# Substitutions in a nanobody against a bacterial GIY-YIG domain protein

An arginine projecting from a helix was the most distinctive residue of the binding site on this target, a bacterial GIY-YIG domain-containing protein. Nearby lay a short loop and a strand with backbone groups available for hydrogen bonding. All structures and binding effects described here were computed predictions, and none was measured.

Target sequence: MNEAILYILYSPLHKAIKIGISDISGRRFASHRTKGWILIKYWHFFERDKARQVESIVLNTLRQRHGHFLDKADMPQNGYTETFDASKITRRALIRMVNKAIKES

Starting nanobody sequence: QVQLVESGGGLVQAGGSLRLSCAASRSTFSIIVMGWYRQAPGKQRELVADIFSGGFTAYADSVKGRFTIARDNAKNTAYLQMNSLKPEDTAVYYCNALFRRPSGLQLWGQGTQVTVSS

Predicted structure:
């Protein structure tokens, strides 16, 4: 089964918000949560390629408006290029971007 | 309507054991991950352990080797076996589940108090 989840996480430590995808095994999703990233919302996809397409649309939009927030020193476990300043983009706005991208894909 | 029902908390002396249970009213097919978070007074809620539908488990560093999470798909129930309990484990433990159906649903249990006396 090629299922995936797309998720939005928040880090109180870094004051950062991130978007990501994980297969249903959950390893990638768990690696961030054990580092204190809190789940804001997730979407289940029966096909990982659709989740990647949605993520790509949202990331492209975000990167045009904002640079990524954390660097490798802040997130040695990777995923830092998918992080954004939580004071500049709200969780509600990011959720709306994901929902819009799902409709357009 | 889906509900999570928690049980198994209580008062125990340091070094003791407790087993928490969390039962969902829906098929395990509809649940992606079940797990526990805990919150001590004045602290933020933190992940304790997760178990995914495929069997992958994750633990907070503070509980590795002492806590074991398991899942009974036939009963739609997850179990957290807590061994070698320490006073620092004192908290309200909340069951959490992320669902495939309905997609995007996250539910929390009512919380169960675990108190570990020294």
């Amino acid at each position: 089964m090629n299922e995936a989840i797309l998720y939005i996480l928040y880090s109180p430590l870094h004051k950062a918000i991130k978007i990501g995808i994980s297969d249903i095994s959950g390893r990638r999703f768990a690696s961030h949560r054990t580092k204190g990233w809190i789940l804001i919302k997730y979407w289940h996809f029966f096909e990982r390629d659709k989740a990647r397409q949605v993520e790509s649309i949202v990331l492209n939009t975000l990167r045009q408006r904002h640079g990524h927030f954390l660097d490798k020193a802040d997130m040695p476990q990777n995923g830092y290029t998918e992080t954004f300043d939580a004071s500049k983009i709200t969780r509600r706005a990011l959720i709306r971007m994901v929902n819009k991208a799902i409709k357009e894909s | 309507q889906v509900q999570l029902v928690e049980s198994g908390g209580g008062l125990v002396q340091a070094g003791g054991s407790l087993r928490l249970s969390c039962a969902a009213s829906r098929s395990t097919f509809s649940i992606i991950v079940m797990g526990w978070y805990r919150q001590a007074p004045g602290k933020q809620r933190e992940l304790v352990a997760d178990i995914f539908s495929g069997g992958f488990t994750a633990y907070a560093d503070s509980v590795k080797g002492r806590f074991t999470i398991a899942r009974d798909n036939a009963k739609n129930t997850a179990y957290l076996q807590m061994n070698s309990l320490k006073p620092e484990d004192t908290a309200v433990y909340y069951c959490n589940a992320l669902f495939r159906r309905p997609s995007g649903l996250q539910l929390w249990g009512q919380g169960t108090q675990v108190t570990v006396s020294s």

Numbering is sequential along each chain rather than by an antibody scheme, and every substitution belongs to the binder.

In the starting model, target Arg33 formed a salt bridge with binder Asp50, hydrogen-bonded to framework Tyr37 and lay against framework Leu47. Of the binder's three recognition loops, CDR1 set Ile32 against target Ile24, CDR2 spread Phe52 and Phe56 over the adjoining loop and helix, and CDR3 followed the strand bearing target Tyr42 and His44. This design was the first incumbent, the running best from which each mutant was made and against which it was judged.

## F52Y and L98P

Together, F52Y and L98P were predicted to weaken binding greatly. Binder Phe52 had covered target Ser25, Gly26 and Phe29, while Leu98 of CDR3 had nestled among target Phe29, Leu39 and Tyr42. The mutant could not be placed reliably. Tyrosine adds a hydroxyl that needs a partner, and proline restricts the backbone, so either could have disrupted the fit.

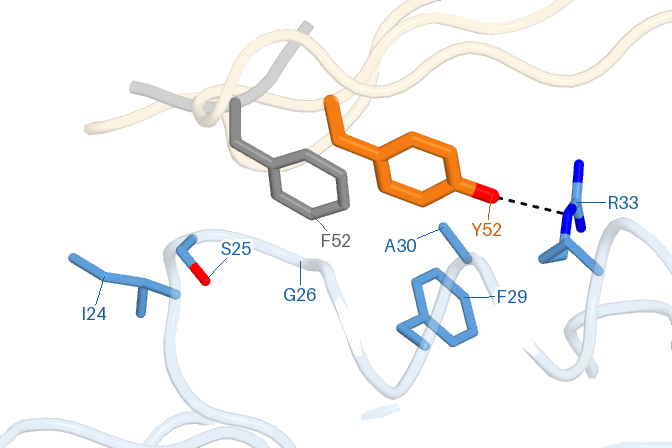
F52Y, with the old side chain gray, the new one orange and target residues, including Ser25, Gly26 and Phe29, blue. Here and below, any dashes link polar atoms that lie close in one sampled model; the description keeps to bonds found in a majority of the models.

## D50N and S103R

Predicted binding weakened sharply with D50N and S103R. Asparagine removed the charge that had paired with target Arg33, and a long, positive arginine replaced a CDR3 serine hydrogen-bonded to the backbone of target His44. Losing the salt bridge was a plausible cause, but no dependable complex emerged to confirm it.

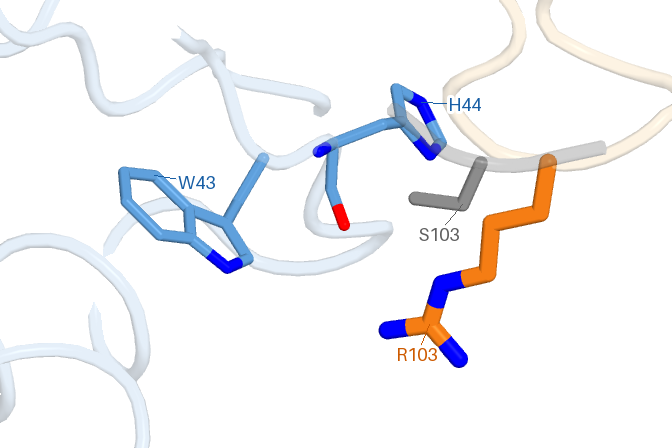
S103R laid onto the earlier pose, beside target Trp43 and His44.

## F29Y and G104M

The mutant carrying F29Y and G104M was predicted to strengthen binding and became the incumbent. Binder position 29, in CDR1, made no lasting contact with either ring. In CDR3, Gly104 had only grazed the target, whereas Met104 lay across target Tyr42, Trp43 and His44. Binder Arg101 gained packing and hydrogen bonds with His44, while binder Ser103 lost its bond there. The rearranged CDR3 contacts offered an explanation, although neither substitution was tested alone.

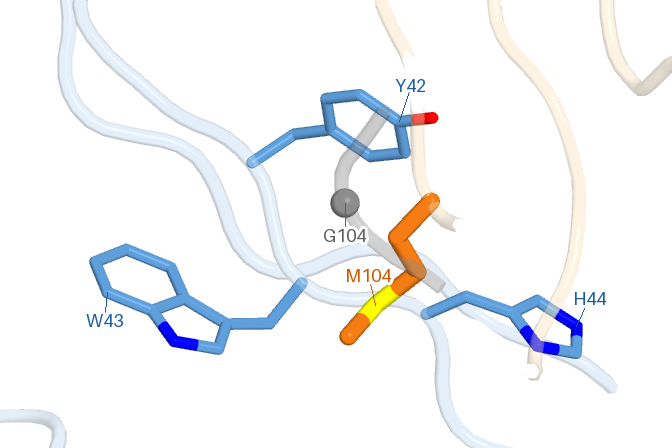
G104M beside target Tyr42, Trp43 and His44.

## A58I and M104G

Combining A58I with M104G was predicted to weaken binding severely. Glycine withdrew the methionine's packing, and isoleucine enlarged a CDR2 position that had just reached target Ala30 and Thr34. No credible pose remained. Since the starting design had accommodated Gly104, crowding at position 58 was a reasonable but unproven suspicion.

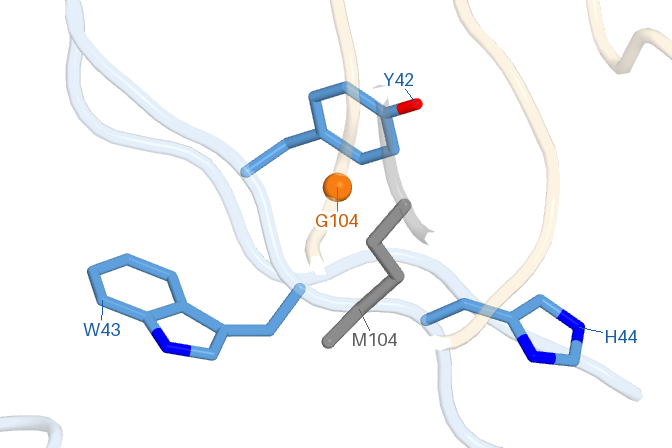
M104G beside target Tyr42, Trp43 and His44.

## F56L

On its own, F56L weakened predicted binding. Leucine in CDR2 still met target Ser25, Gly26 and Arg27, as phenylalanine had. With the partners unchanged, the difference probably lay in shape, because a flat ring can cover a shallow surface more fully than a branched chain.

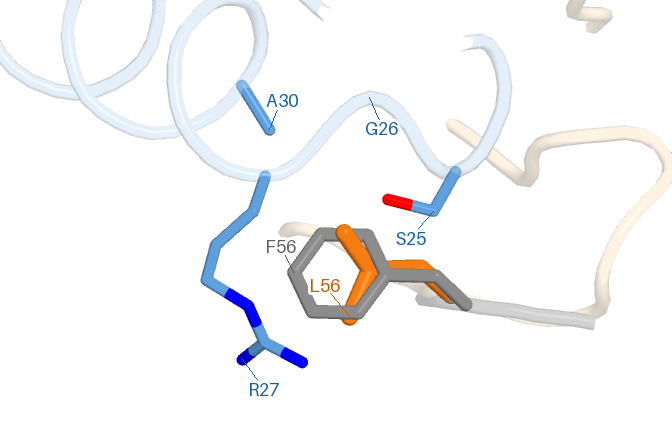
F56L near target Ser25, Gly26 and Arg27.

## L98E and R100Y

Much weaker binding was predicted for L98E with R100Y. Glutamate brought a charge to the hydrophobic patch of target Phe29, Leu39 and Tyr42. Tyrosine displaced an arginine in CDR3 that had formed a salt bridge with target Glu3 and leaned on His44. Either change could have been costly, and the mutant's placement was uncertain.

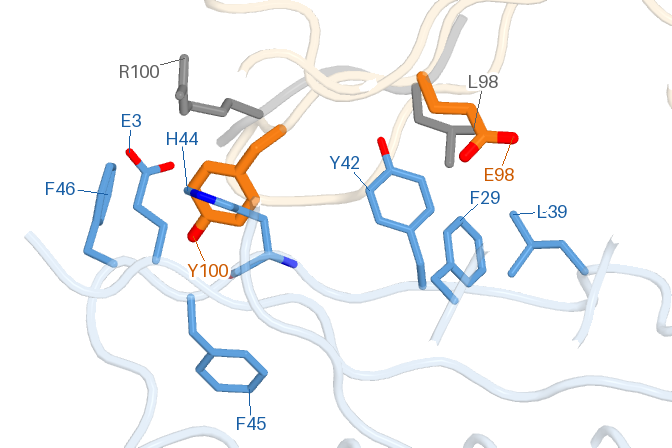
L98E and R100Y laid onto the earlier pose, near target Glu3, Phe29, Leu39, Tyr42 and His44.

## F52L and R100E

The pair F52L and R100E was also predicted to weaken binding greatly. It removed the ring covering target Gly26 and Phe29 and put a negative charge where arginine had paired with target Glu3. Poorer packing and repulsion were both plausible, though there was no trustworthy pose to inspect.

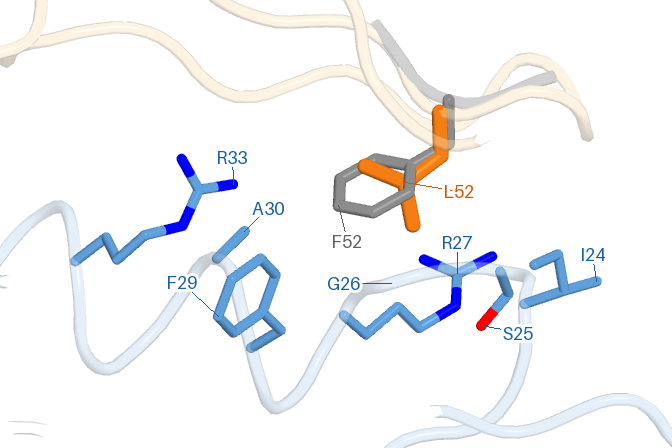
F52L laid onto the earlier pose, near target Ser25, Gly26 and Phe29.

## Y59S and M104V

With Y59S and M104V, binding was predicted to weaken. Position 59 in CDR2 only brushed target Thr34 before and after. Binder Val104 kept contact with target Tyr42 but no longer reached Trp43 or His44, suggesting that a short, branched side chain suited this loop arrangement poorly. An effect of Y59S could not be excluded.

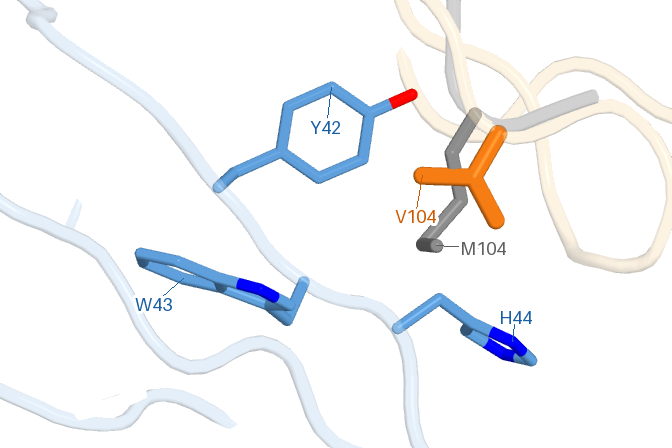
M104V beside target Tyr42, Trp43 and His44.

## I32H and V33D

The CDR1 substitutions I32H and V33D markedly weakened predicted binding. Binder Ile32 had rested on target Ile24 and His44, while binder Val33 had skirted target Arg33. An aspartate near that arginine might seem attractive, but no convincing complex formed. Burying polar groups in place of hydrocarbons may have cost more than any attraction repaid.

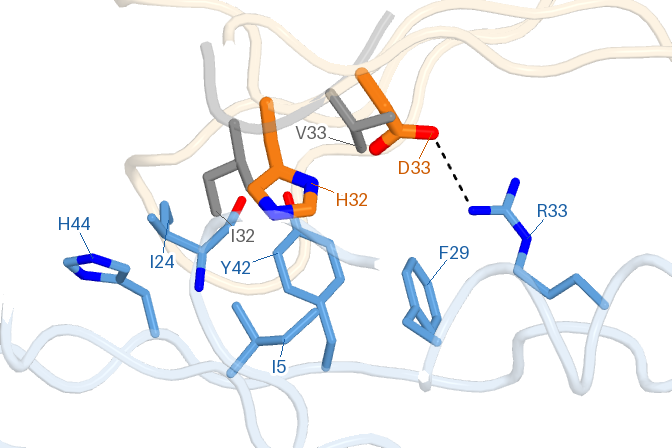
I32H and V33D near target Ile24, Arg33 and His44.

## M104L and L105F

Introducing M104L and L105F was predicted to weaken binding substantially. Binder Met104 had spanned target Tyr42 through His44, and the backbone of binder Leu105 had hydrogen-bonded to Tyr42. Both positions stayed hydrophobic, so branching or bulk may have interfered, but the mutant gave no reliable structure to show how.

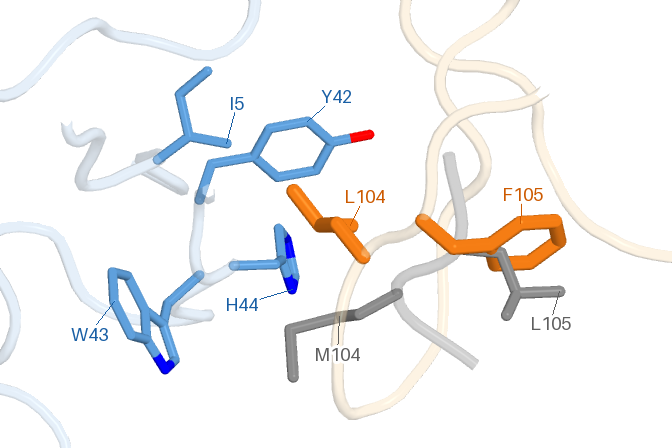
M104L and L105F beside target Tyr42, Trp43 and His44.

## Q106E

The single substitution Q106E was predicted to strengthen binding and was carried forward. Gln106 in CDR3 had lightly touched target Leu39, and glutamate did little more, grazing both Leu39 and Tyr42. These contacts did not explain the gain, although a longer-range electrostatic effect was possible.

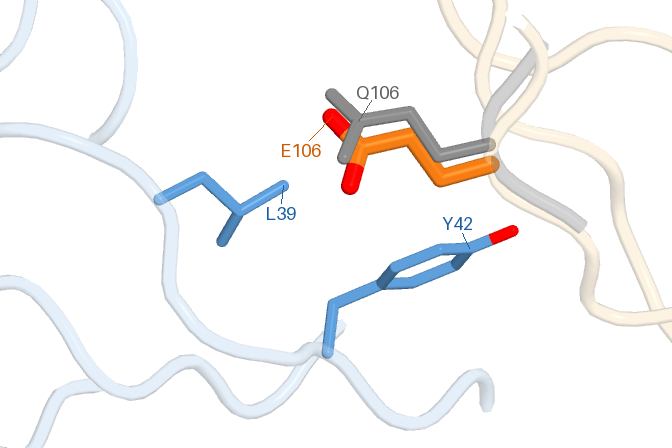
Q106E near target Leu39 and Tyr42.

## S103D

For S103D, the prediction was far weaker binding. Neither serine nor aspartate held a steady contact, but the surrounding loop changed: binder Arg101 lost its packing and hydrogen bonds with target His44, while binder Met104 gained contact with target Lys41. The cost therefore seemed indirect, arising from how aspartate affected these particular neighbours.

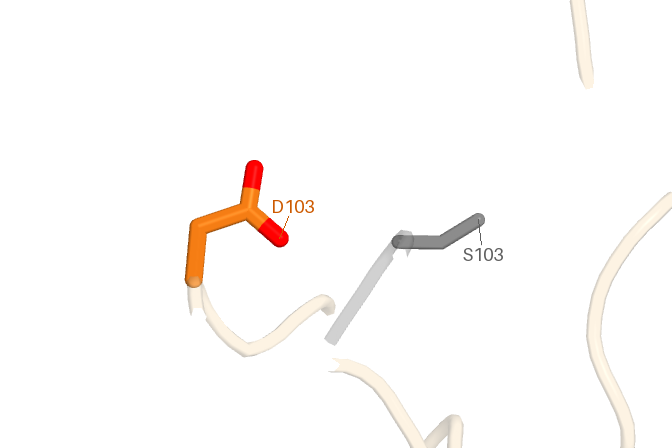
S103D with the old binder laid onto the new pose and no target residue close enough to draw.

## F52G

F52G was predicted to weaken binding drastically. The ring had covered target Ser25, Gly26, Phe29 and Ala30, whereas glycine scarcely reached Ile24 and Ser25. The nanobody shifted, its Tyr37 losing packing against target Arg33 and its Phe56 against target Gly26. Phe52 thus appeared to position other parts of the interface as well as supplying its own surface.

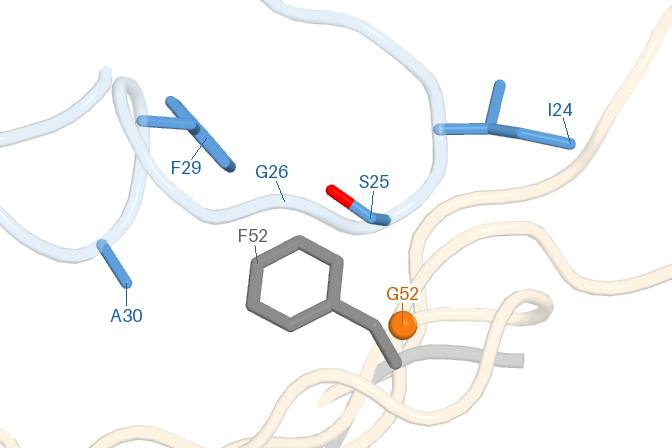
F52G near target Ile24, Ser25, Gly26, Phe29 and Ala30.

## L105I

L105I left predicted binding essentially unchanged, and the incumbent stayed. Both residues hydrogen-bonded to target Tyr42 through their own backbone, which probably explained why a side chain of equal size was tolerated.

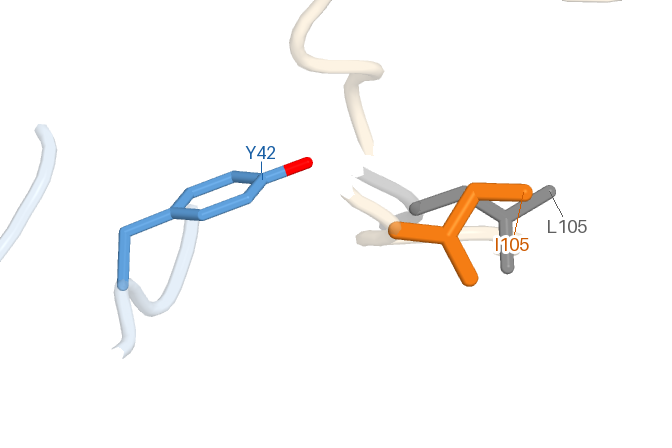
L105I beside target Tyr42.

## R101A and S103D

Little change in binding was predicted for R101A with S103D, and neither was kept. Alanine gave up the arginine's hydrogen bonds to target His44 and its packing against His44 and Phe46. Binder Met104 traded target Trp43 and His44 for Lys41, while binder Asp103 found no steady partner. Yet R101A had cancelled the large penalty of S103D alone. The contacts did not show why, but the effect of aspartate evidently depended on its neighbours.

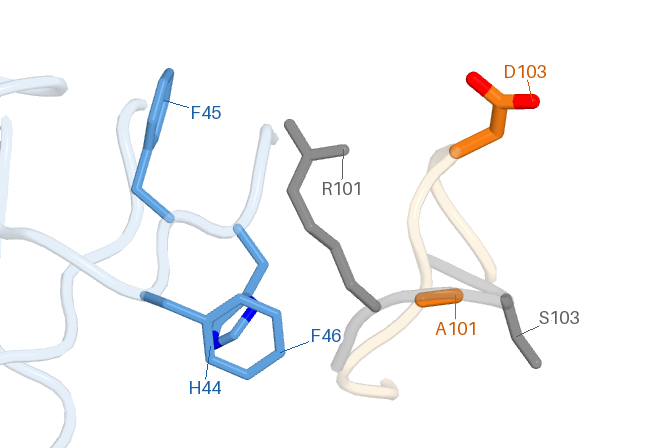
R101A and S103D near target His44, Phe45 and Phe46.

## S103D and M104G

Pairing S103D with M104G was predicted to strengthen binding, giving a new incumbent. The methionine's packing disappeared, as did the hydrogen bonds of binder Arg101 and the contact of binder Ile32 with target His44. In exchange, the backbone of binder Asp103 bonded to target Lys41, and binder Pro102 bonded to His44, backbone to backbone. This mutant differed from the S103D mutant only at position 104, so glycine's flexibility may have let the aspartate-bearing loop settle along the strand.

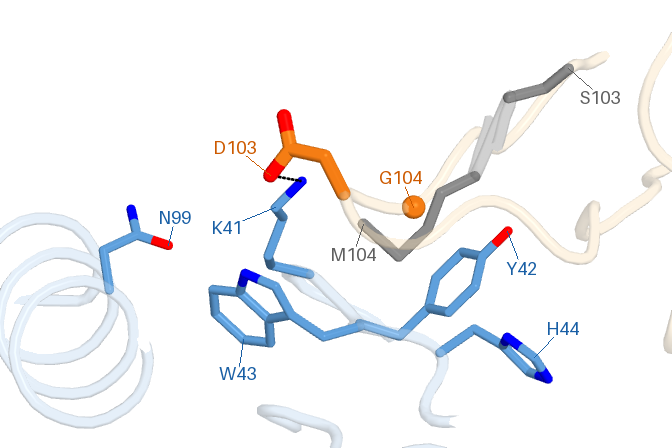
S103D and M104G beside target Lys41, Tyr42, Trp43 and His44.

## F56V and P102T

Predicted binding weakened with F56V and P102T. Valine touched target Ser25 instead of Gly26 and Arg27, while threonine preserved the backbone bond to target His44. Binder Gly104 gained backbone bonds to target Lys41 and Tyr42 as binder Asp103 lost its own. Target Arg33 also lost packing from binder Tyr37 and a hydrogen bond from binder Asn96. The result agreed with the ring preference suggested by F56L, although P102T may have contributed.

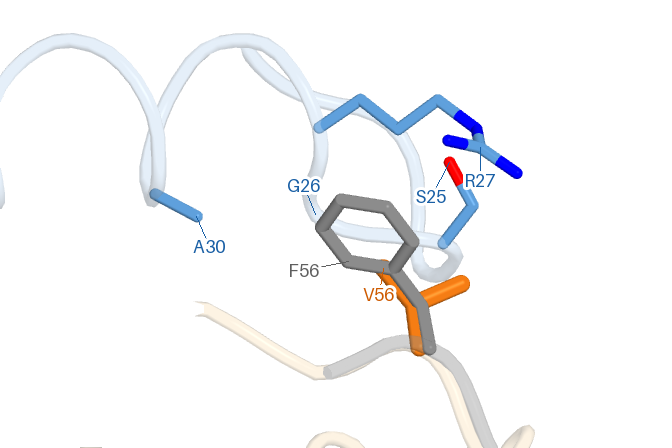
F56V near target Ser25, Gly26 and Arg27.

## I32G and L98K

I32G and L98K together were predicted to weaken binding profoundly. Glycine removed the side chain resting on target Ile24, and lysine brought a charge to the patch around target Leu39. As with the other mutants that replaced Leu98, no well-defined complex resulted, though each carried a second substitution.

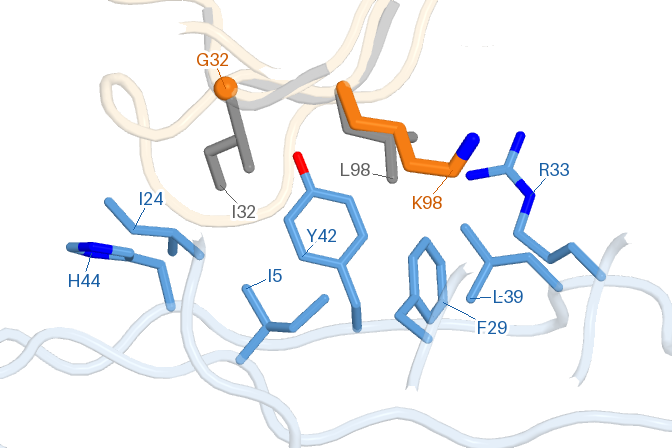
I32G and L98K laid onto the earlier pose, near target Ile24, Phe29, Leu39 and Tyr42.

## R100W

R100W alone greatly weakened predicted binding. Tryptophan retained packing against target Glu3 and His44 and reached target Ile24, but could not form the salt bridge. Binder Ile32 meanwhile exchanged Ile24 for target Tyr42. Extra aromatic surface apparently could not compensate for the lost charge pair and altered packing.

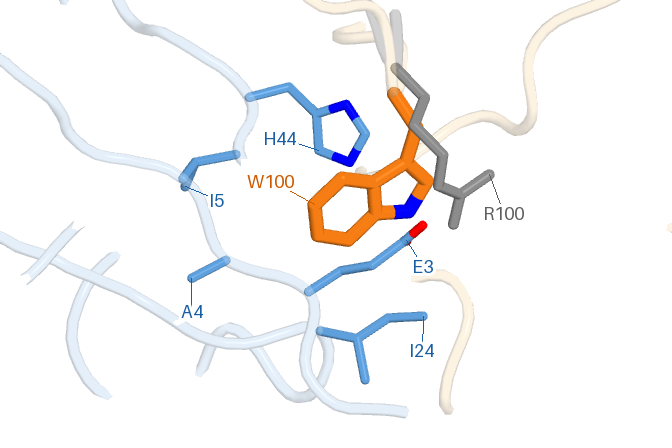
R100W near target Glu3, Ile24 and His44.

## The resulting design: F29Y, S103D and Q106E

The best design overall was the incumbent established by S103D and M104G. It differed from the start by F29Y, S103D and Q106E, with position 104 back to glycine. Its interface was modelled confidently, and its predicted binding was far stronger than the starting nanobody's.

Final nanobody sequence: QVQLVESGGGLVQAGGSLRLSCAASRSTYSIIVMGWYRQAPGKQRELVADIFSGGFTAYADSVKGRFTIARDNAKNTAYLQMNSLKPEDTAVYYCNALFRRPDGLELWGQGTQVTVSS

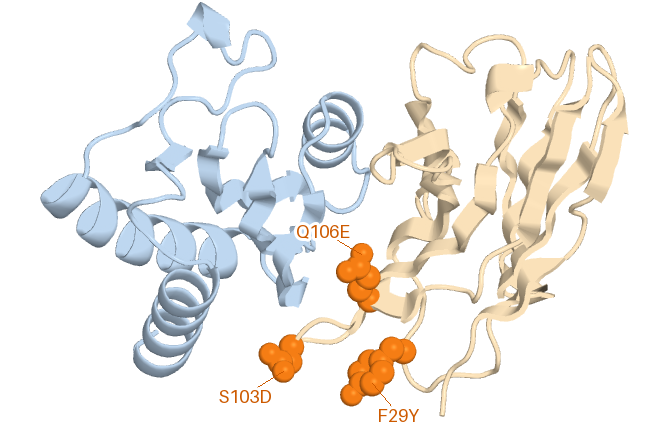
The final complex, with the target pale blue, the binder pale orange and side chains differing from the start as orange spheres.

## What this target wanted from a binder

The predictions favored surrounding target Arg33 with an acidic Asp50, hydrogen-bonding Tyr37 and Asn96, and nonpolar Leu47. They also favored binder Ile32 against target Ile24, and binder Leu98 in the patch of target Phe29, Leu39 and Tyr42. These preferences rested on contacts and paired substitutions. Single substitutions gave firmer support for phenylalanine at binder positions 52 and 56, over the surface around target Gly26, and for Arg100 opposite target Glu3.

Along the target strand from Lys41 to His44, the predictions favored backbone hydrogen bonds from binder Phe99, Pro102, Asp103 and Leu105. Side chains here worked in combination: Asp103 suited Gly104, but not Met104 while Arg101 was present. Position 105 accepted leucine or isoleucine, and glutamate was preferred to glutamine at 106. The predictions argued against shrinking the CDR2 rings, breaking either salt bridge, or placing charge in the hydrophobic patch.